The target is the DUF4377 domain-containing protein from Neisseria animaloris, and the binder is a minibinder of 64 residues.

Target sequence: MNIFHKLTCLLTVAAGACTVSPASSDIYWVSGTKAECSAGAGKMMCLRVSKHPDLQQADWQYFYAPIKGFVFEEGILKKIEVRKTELVPETVPADASSIRYTLVRELEKRPDNPELYR

Starting binder sequence: GPPSSPEELEDRIYDTYMSVRRKLMAGEDPSPEDIEFFRNHYQGWQEDQYKPIADVFMEYLKSR

In silico complex, binder last:
């Protein structure tokens, strides 16, 4: 019996193809400086977040949602792991976001120096 | 009804924050329920992550 045929067999298909993690997380860079952003007739201070994992290619966007468990520190650049939870419509207030953001862990923090990356 | 645990309170603050922000950005009025919840739970909104909208919402309420 050829071991090659058994190894190509479908065991890897059954087990290996199930490498998709049901708890996949996102990596965010969070700037140590908030920025003024629009809140209708007023203004608010928004987190600046990059979803690009490479800081040298950061794409800073205003981030309007709270991140449950996250603590902002002025002047500190943070790399964080974030879980997104999609809410079921019937359990969400009529005008609330359908996605909640939760801090899984803080991966890194350092003094924020924007001149050292982009 | 009122939150029955600290976790439920935090989730309610989170969701109310998102609702109020969206409405204020759209030039819409927050609901009476959200206004009442905000007034009743104002201290929970003083955490750093909620304070930006809490301040804007307070100014909105003062201007009414």

The structures and binding effects described here are all computed estimates, not measurements, and would need experimental confirmation.

The first variant carried p.Ser19Thr/p.Leu24Phe, both in helix 1 of the binder. In the starting design Ser19 had no lasting contact with the target, and Leu24 only grazed target Gly40 and Ala41. The pair was strongly favored by the calculation and was carried forward as the best design so far. Phe24 now lay firmly against Gly40 and Ala41, Thr19 made a light contact with target Ala96, and binder Val56 gained contact with Ala41. The likely reason is that a large aromatic ring covers more of these small residues than leucine does, although the two mutations were not tested apart.

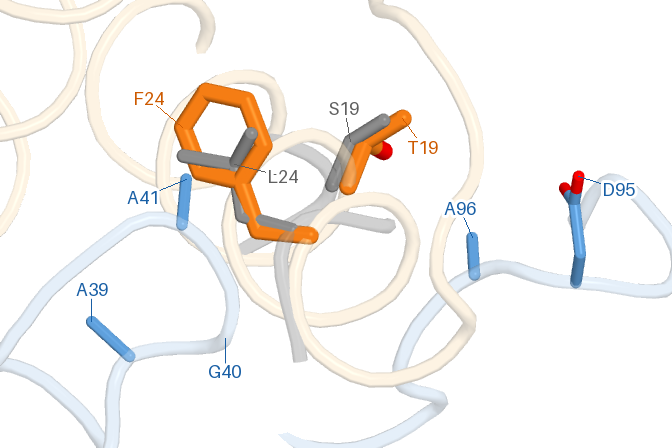
Close-up of p.Ser19Thr/p.Leu24Phe with target residues Ala39, Gly40, Ala41, Asp95 and Ala96; the old side chains are gray, the new ones orange and the target's residues blue. In every panel, a dashed line is a polar contact in that particular model; a bond that most other predictions lack is treated as absent in the text.

The next variant combined p.Gln49Ala, in the loop before helix 3, with p.Val56Ala, in helix 3. Gln49 had rested on target Pro66 and its side chain had hydrogen-bonded to the backbone of target Ile67, while Val56 had packed against target Ala39 and Ala41. Predicted affinity fell sharply, and the best design so far was left unchanged. The model no longer placed the binder with confidence, so there were no new contacts to read. Alanine is smaller than either residue and cannot replace the side-chain hydrogen bond of Gln49, which may explain the loss, but the share of each mutation is unknown.

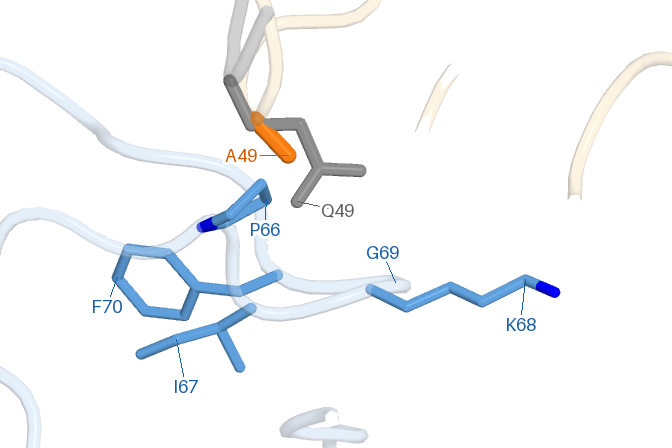
Close-up of p.Gln49Ala with target residues Pro66, Ile67, Lys68, Gly69 and Phe70.

Two helix 3 mutations followed, p.Ile53Leu/p.Phe57Leu. Ile53 had packed against target Met44, whereas Phe57 had made no lasting contact with the target. Predicted affinity increased, and both leucines were carried forward. Leu53 kept the contact with Met44, Leu57 still had none, and binder Met18 lost its contact with target Pro66. Leucine is as nonpolar as isoleucine, which fits the preserved contact, but nothing in the contact pattern explains the gain itself.

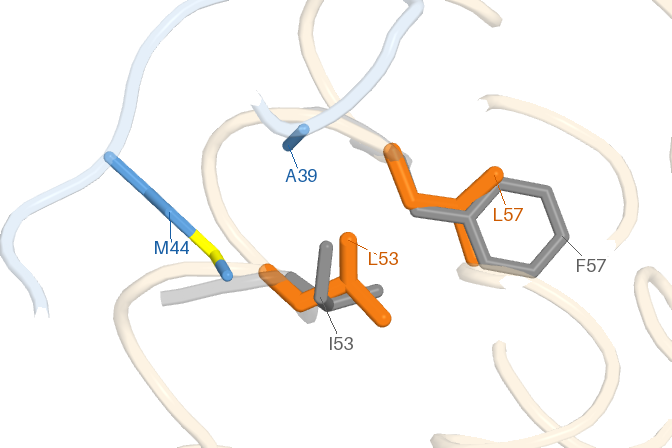
Close-up of p.Ile53Leu/p.Phe57Leu with target residues Ala39 and Met44.

The variant p.Phe24Leu/p.Met25Asn returned to helix 1. Phe24 had been packed against target Gly40 and Ala41, and its neighbor Met25 against target Ser38 and Ala39. The pair was strongly disfavored by the calculation and was not kept. Leu24 made only light contacts with Ala39, Gly40 and Ala41. Asn25 still packed on Ala39 and its side chain hydrogen-bonded to the backbone of Gly40. Binder Arg21 and Arg22 also gained hydrogen bonds, to the backbones of Ser38 and Asp95, and binder Tyr60 reached Ala41, while Val56 lost that residue. The added polar contacts evidently did not make up for the change, perhaps because nonpolar surface was given up at both positions.

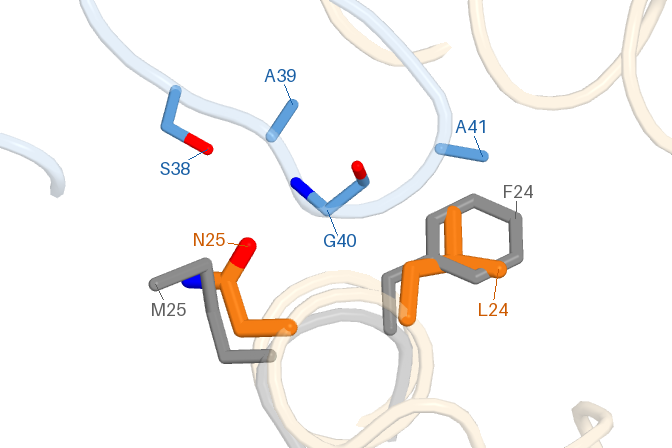
Close-up of p.Phe24Leu/p.Met25Asn with target residues Ser38, Ala39, Gly40 and Ala41.

Next came p.Thr19Ser/p.Arg21Tyr, again in helix 1. Thr19 had no lasting contact by this stage, and Arg21 packed on target Tyr64. Predicted affinity rose, so the best design so far now had serine at position 19 once more and tyrosine at position 21. Tyr21 touched both Tyr64 and target Met44, while Phe24 kept Ala41 but lost Gly40. An aromatic side chain plausibly suits this Tyr and Met surface better than a charged one. Ser19 again touched nothing, so the contacts give it no visible part in the gain.

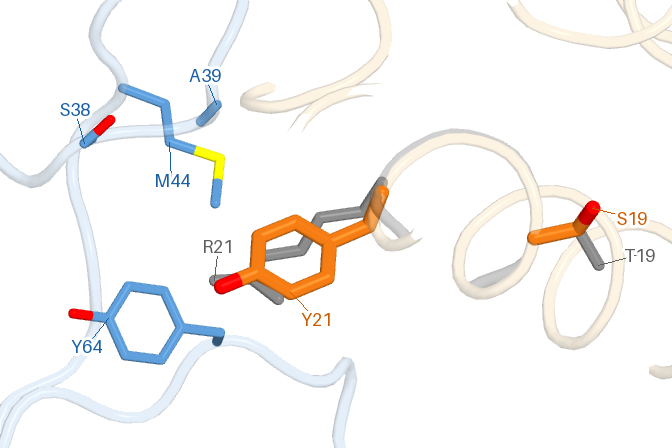
Close-up of p.Thr19Ser/p.Arg21Tyr with target residues Ser38, Ala39, Met44 and Tyr64.

The variant p.Asp15Val/p.Tyr17Leu altered two more helix 1 residues. Asp15 had formed a salt bridge with target Arg100, and Tyr17 had packed on target Pro66. Predicted affinity decreased by a large margin, and the mutations were dropped. The binder could not be placed reliably, which leaves no new contacts to compare. Valine has no charge with which to pair with Arg100, a probable part of the problem, though the loss of the tyrosine ring may have mattered as well.

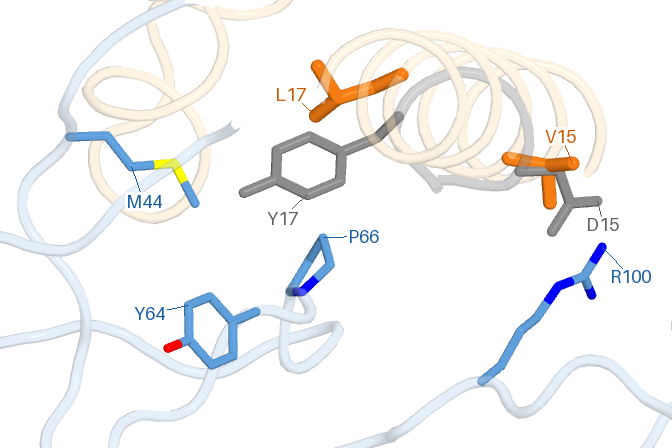
Close-up of p.Asp15Val/p.Tyr17Leu, with the variant laid onto the earlier design's pose, and target residues Met44, Tyr64, Pro66 and Arg100.

In p.Gln49Val/p.Leu53Phe, one mutation fell in the loop and the other in helix 3. Gln49 had packed on target Pro66 and hydrogen-bonded through its side chain to the backbones of target Ile67 and Lys68; Leu53 had packed on target Met44. The calculation strongly disfavored this variant, and it was not adopted. Val49 had no lasting contact, while Phe53 stayed on Met44. Elsewhere, binder Tyr14 lost Lys68 and binder Tyr21 lost Met44. Valine's side chain cannot hydrogen-bond, which probably hurt at position 49; the effect of Phe53 cannot be separated from it.

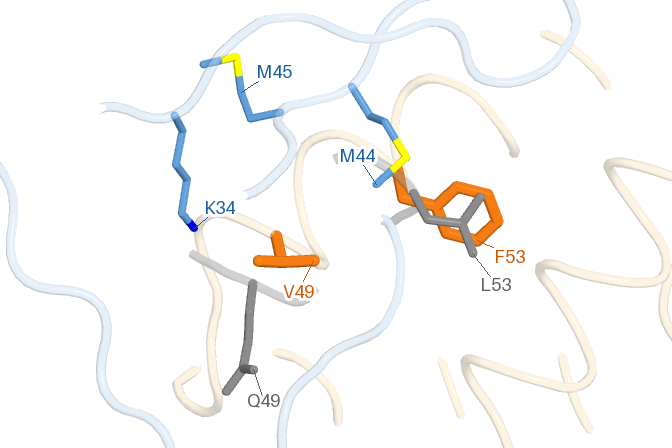
Close-up of p.Gln49Val/p.Leu53Phe, with the old binder laid onto the new pose, and target residues Lys34, Met44 and Met45.

The helix 1 variant p.Tyr14Ile/p.Phe24Tyr came next. Tyr14 had one of the richest sets of contacts in the binder: it packed on target Pro66, Lys68 and Arg100, and its side chain hydrogen-bonded to the backbones of Pro66 and Tyr101. Phe24 packed on Ala41. Predicted affinity fell by a wide margin, and the previous design stood. No trustworthy pose was obtained. Isoleucine has neither the ring nor the hydroxyl of tyrosine, a likely cause, but the added hydroxyl at position 24 cannot be ruled out as a contributor.

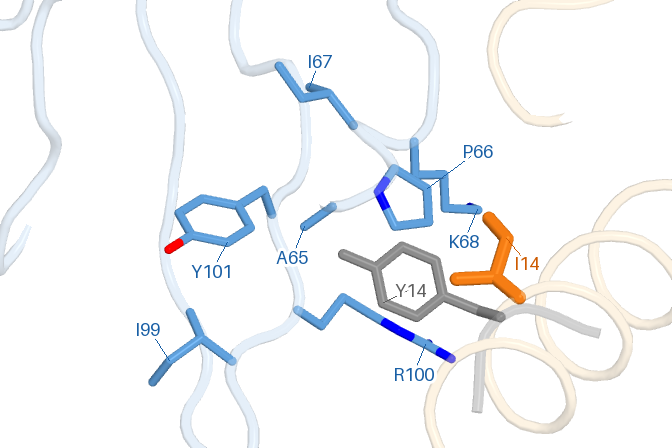
Close-up of p.Tyr14Ile with target residues Ala65, Pro66, Ile67, Lys68, Ile99, Arg100 and Tyr101.

Another helix 1 pair was p.Tyr17Phe/p.Arg22Gln. Tyr17 packed on target Pro66, and Arg22 had only light contact with target Asp95 and Ser98. This variant was also strongly disfavored by the calculation, and neither mutation was retained. Once more the predicted placement was unreliable. Phe17 keeps the ring but lacks the hydroxyl, and Gln22 lacks the positive charge that could favor a site near Asp95. Either change could be responsible, and the contacts do not decide between them.

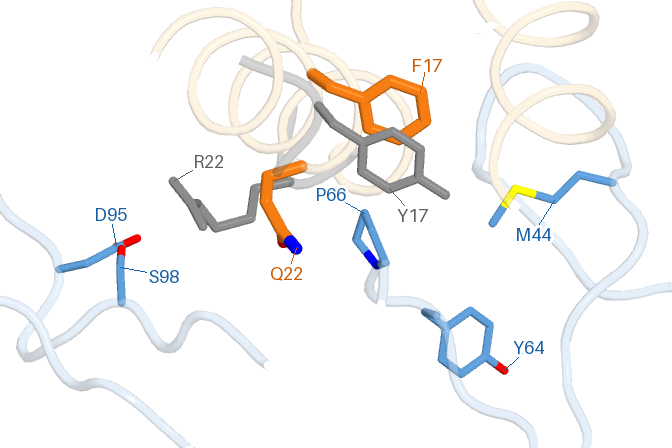
Close-up of p.Tyr17Phe/p.Arg22Gln, with the variant laid onto the earlier design's pose, and target residues Met44, Tyr64, Pro66, Asp95 and Ser98.

The loop position was then changed alone, as p.Gln49Asn. Gln49 packed on target Pro66 and hydrogen-bonded to the backbones of target Ile67 and Lys68. Predicted affinity increased, and Asn49 became part of the best design so far. It still packed on Pro66 and hydrogen-bonded to the backbone of Ile67, but its other backbone partner was now target Phe70 instead of Lys68. Asparagine keeps the amide group on a shorter side chain, which presumably let it preserve this polar role; why it scored above glutamine is not clear from the contacts.

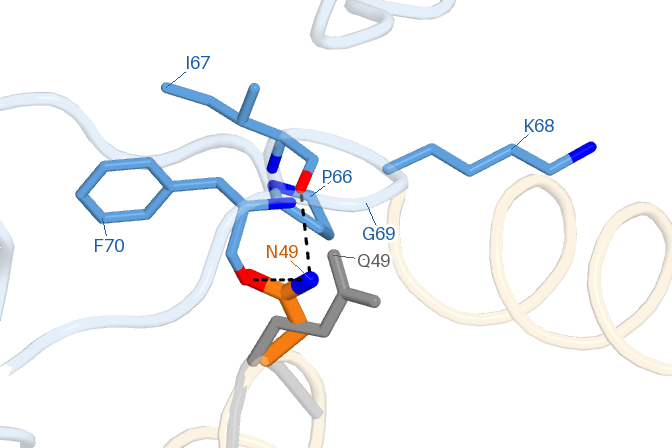
Close-up of p.Gln49Asn with target residues Pro66, Ile67, Lys68, Gly69 and Phe70.

A single mutation in helix 1, p.Asp11Arg, reversed a charge. Asp11 had formed salt bridges with target Lys68 and Arg100 and also packed on Arg100. Predicted affinity dropped steeply, and aspartate was kept. Arg11 still lay against Arg100, but both salt bridges were gone, and neighboring Tyr14 lost its contact with Lys68. A positive side chain facing two positive target residues would be expected to repel them.

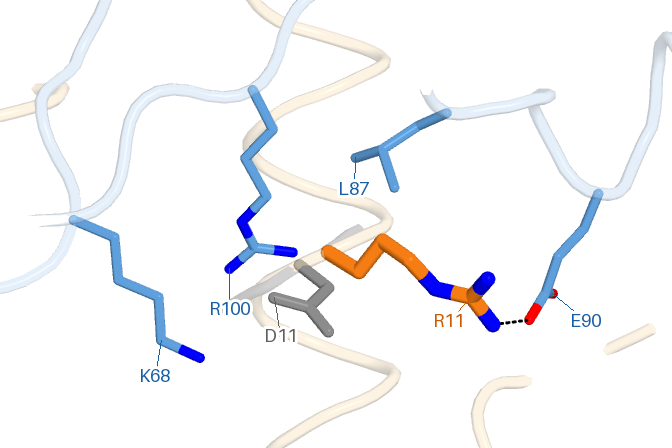
Close-up of p.Asp11Arg with target residues Lys68, Leu87, Glu90 and Arg100.

The variant p.Tyr21Arg/p.Phe24Arg placed two arginines in helix 1. Tyr21 had packed on target Met44 and Tyr64, and Phe24 on target Ala41. The pair was heavily disfavored by the calculation and was discarded. Arg21 kept Tyr64 but not Met44. Arg24 moved to Ala39, packing on it and hydrogen-bonding to its backbone. Binder Tyr17 lost a hydrogen bond to the backbone of Tyr64, and Val56 lost Ala41. Replacing two aromatic residues with charged ones probably suited this largely nonpolar patch poorly, although the mutations were not separated.

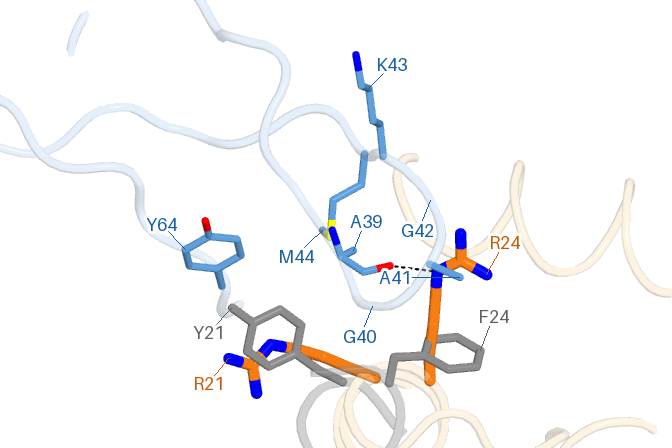
Close-up of p.Tyr21Arg/p.Phe24Arg with target residues Ala39, Gly40, Ala41, Gly42, Lys43, Met44 and Tyr64.

Position 11 was changed again in p.Asp11Tyr, which replaced the aspartate that bridged target Lys68 and Arg100. Predicted affinity again fell far, and the best design so far remained in place. Tyr11 packed on Arg100 and reached target Leu87, a new contact, but made no salt bridge. The extra packing seemingly could not replace a negative charge between two positive residues.

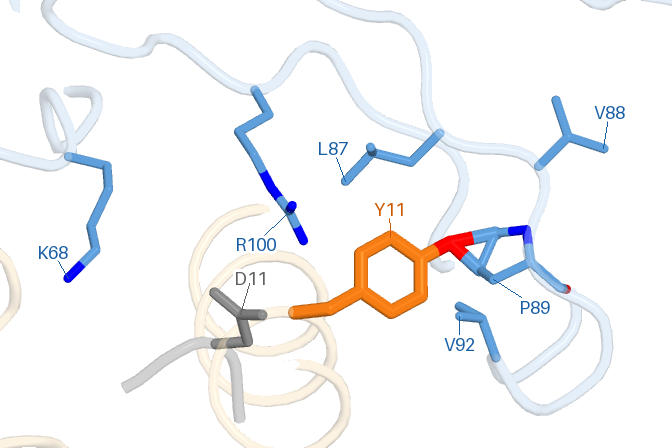
Close-up of p.Asp11Tyr with target residues Lys68, Leu87, Val88, Pro89, Val92 and Arg100.

In p.Asp15Trp/p.Tyr60Ile, Asp15 of helix 1 had its salt bridge with target Arg100, and Tyr60 of helix 3 only brushed target Ala41. The calculation disfavored the variant by a large margin, and it went no further. It gave no dependable pose. Losing the negative charge opposite Arg100 is the more obvious liability, given how little Tyr60 touched, but the two mutations were only tried together.

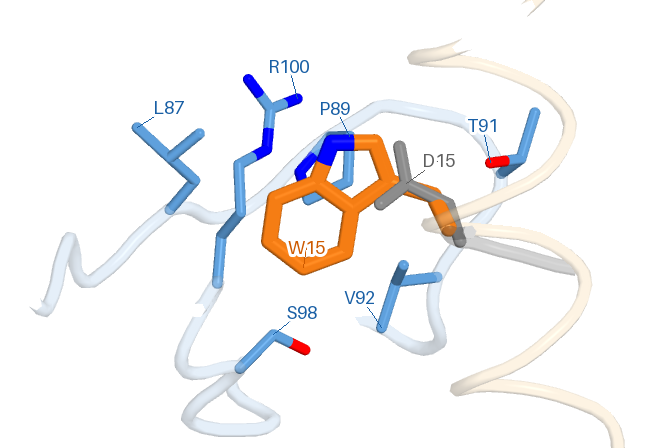
Close-up of p.Asp15Trp with target residues Leu87, Pro89, Thr91, Val92, Ser98 and Arg100.

The variant p.Asp11Gln kept a polar side chain at position 11 but removed the charge that had paired with target Lys68 and Arg100. Predicted affinity was much lower, and Asp11 stayed. Gln11 made only slight contact with Arg100, and Tyr14 lost Lys68 as it had with Arg11. Polarity alone was apparently not enough here without the negative charge.

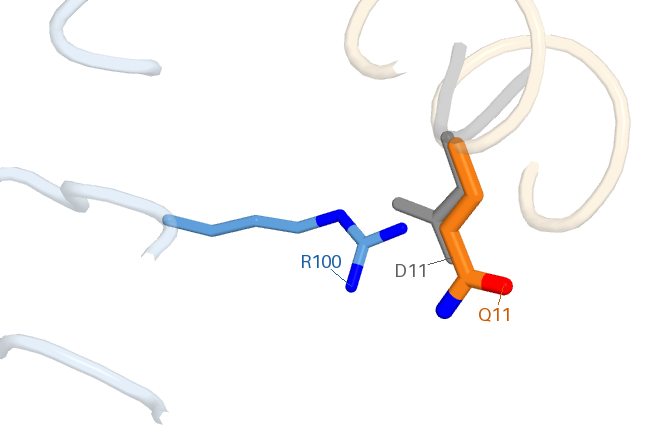
Close-up of p.Asp11Gln, with the old binder laid onto the new pose, and target residue Arg100.

The helix 1 pair p.Tyr14Asn/p.Tyr21Phe changed two tyrosines. Tyr14 packed on target Pro66, Lys68 and Arg100 and hydrogen-bonded to the backbones of Pro66 and Tyr101; Tyr21 packed on target Met44 and Tyr64. The result was a steep fall in predicted affinity, and both tyrosines were kept. Asn14 packed on and hydrogen-bonded to Arg100 but lost its other partners. Phe21 kept Tyr64 and exchanged Met44 for Ala39. Asparagine is probably too small to do the work of Tyr14, while the effect of Phe21 alone remains unknown.

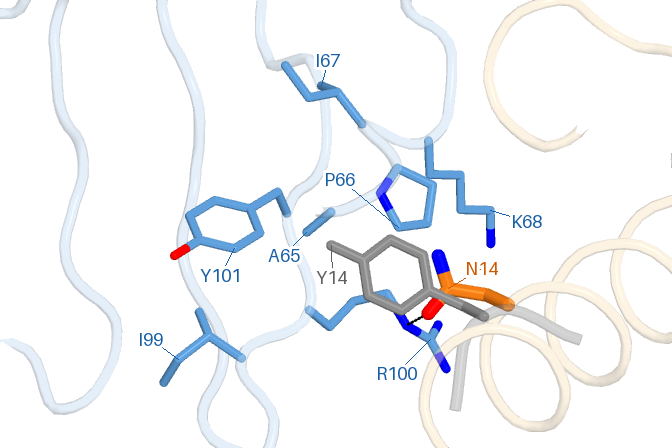
Close-up of p.Tyr14Asn with target residues Ala65, Pro66, Ile67, Lys68, Ile99, Arg100 and Tyr101.

In p.Arg22Lys/p.Pro52Thr, Arg22 of helix 1 had hydrogen-bonded through its side chain to the backbone of target Ala96, and Pro52 of helix 3 had packed on target Met44. Predicted affinity was essentially unchanged, and the mutations were not carried forward. Lys22 only skimmed target Ser97 and Ser98. Thr52 stayed on Met44 and added a hydrogen bond to the backbone of target Met45, while Tyr17 lost its hydrogen bond to the backbone of Tyr64. Small gains and losses may have offset one another; lysine at least retains the positive charge.

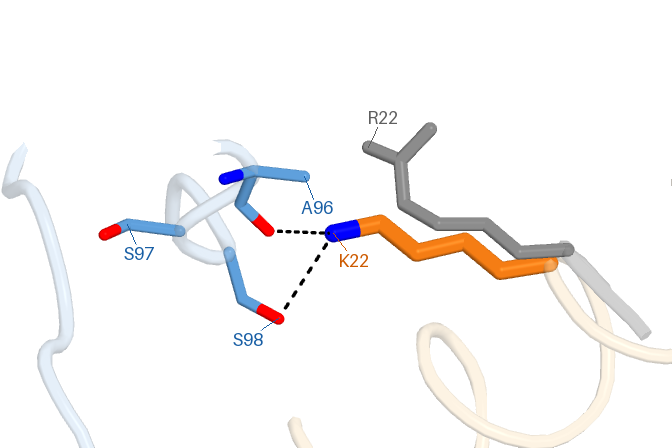
Close-up of p.Arg22Lys with target residues Ala96, Ser97 and Ser98.

The best design overall was therefore the one reached with p.Gln49Asn. Relative to the start it carried p.Arg21Tyr/p.Leu24Phe/p.Gln49Asn/p.Ile53Leu/p.Phe57Leu, and its predicted affinity was far higher.

Final binder sequence: GPPSSPEELEDRIYDTYMSVYRKFMAGEDPSPEDIEFFRNHYQGWQEDNYKPLADVLMEYLKSR

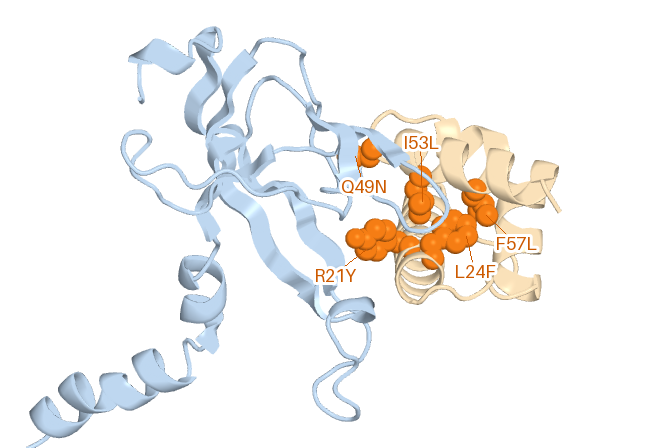
The whole final complex, with the target in pale blue, the binder in pale orange and the side chains that differ from the start as orange spheres.

Taken together, the predictions favor a binder that meets this target with acids at one end of helix 1, aromatic residues along it, and a polar loop residue beside helix 3. The clearest lesson is at position 11, where aspartate faced target Lys68 and Arg100: arginine, tyrosine and glutamine each failed there on their own, so a negative charge appears to be needed. Asp15, which also paired with Arg100, probably follows the same rule, but it was only replaced alongside other residues.

Tyr14 seems to need both its ring and its hydroxyl to serve Pro66, Lys68, Arg100 and Tyr101, and Tyr17 is best left as tyrosine; the evidence for both comes from paired mutations. Near target Ala39, Gly40, Ala41, Met44 and Tyr64, the predictions favor tyrosine at position 21 and phenylalanine at 24, with nonpolar residues at 25, 53 and 56. Arginines at 21 and 24 together are best avoided. At position 49 a side-chain amide is favored, with asparagine ahead of glutamine, while the variants with alanine or valine there did badly. Position 22 may tolerate lysine in place of arginine, and position 52 threonine in place of proline, since that pair changed little.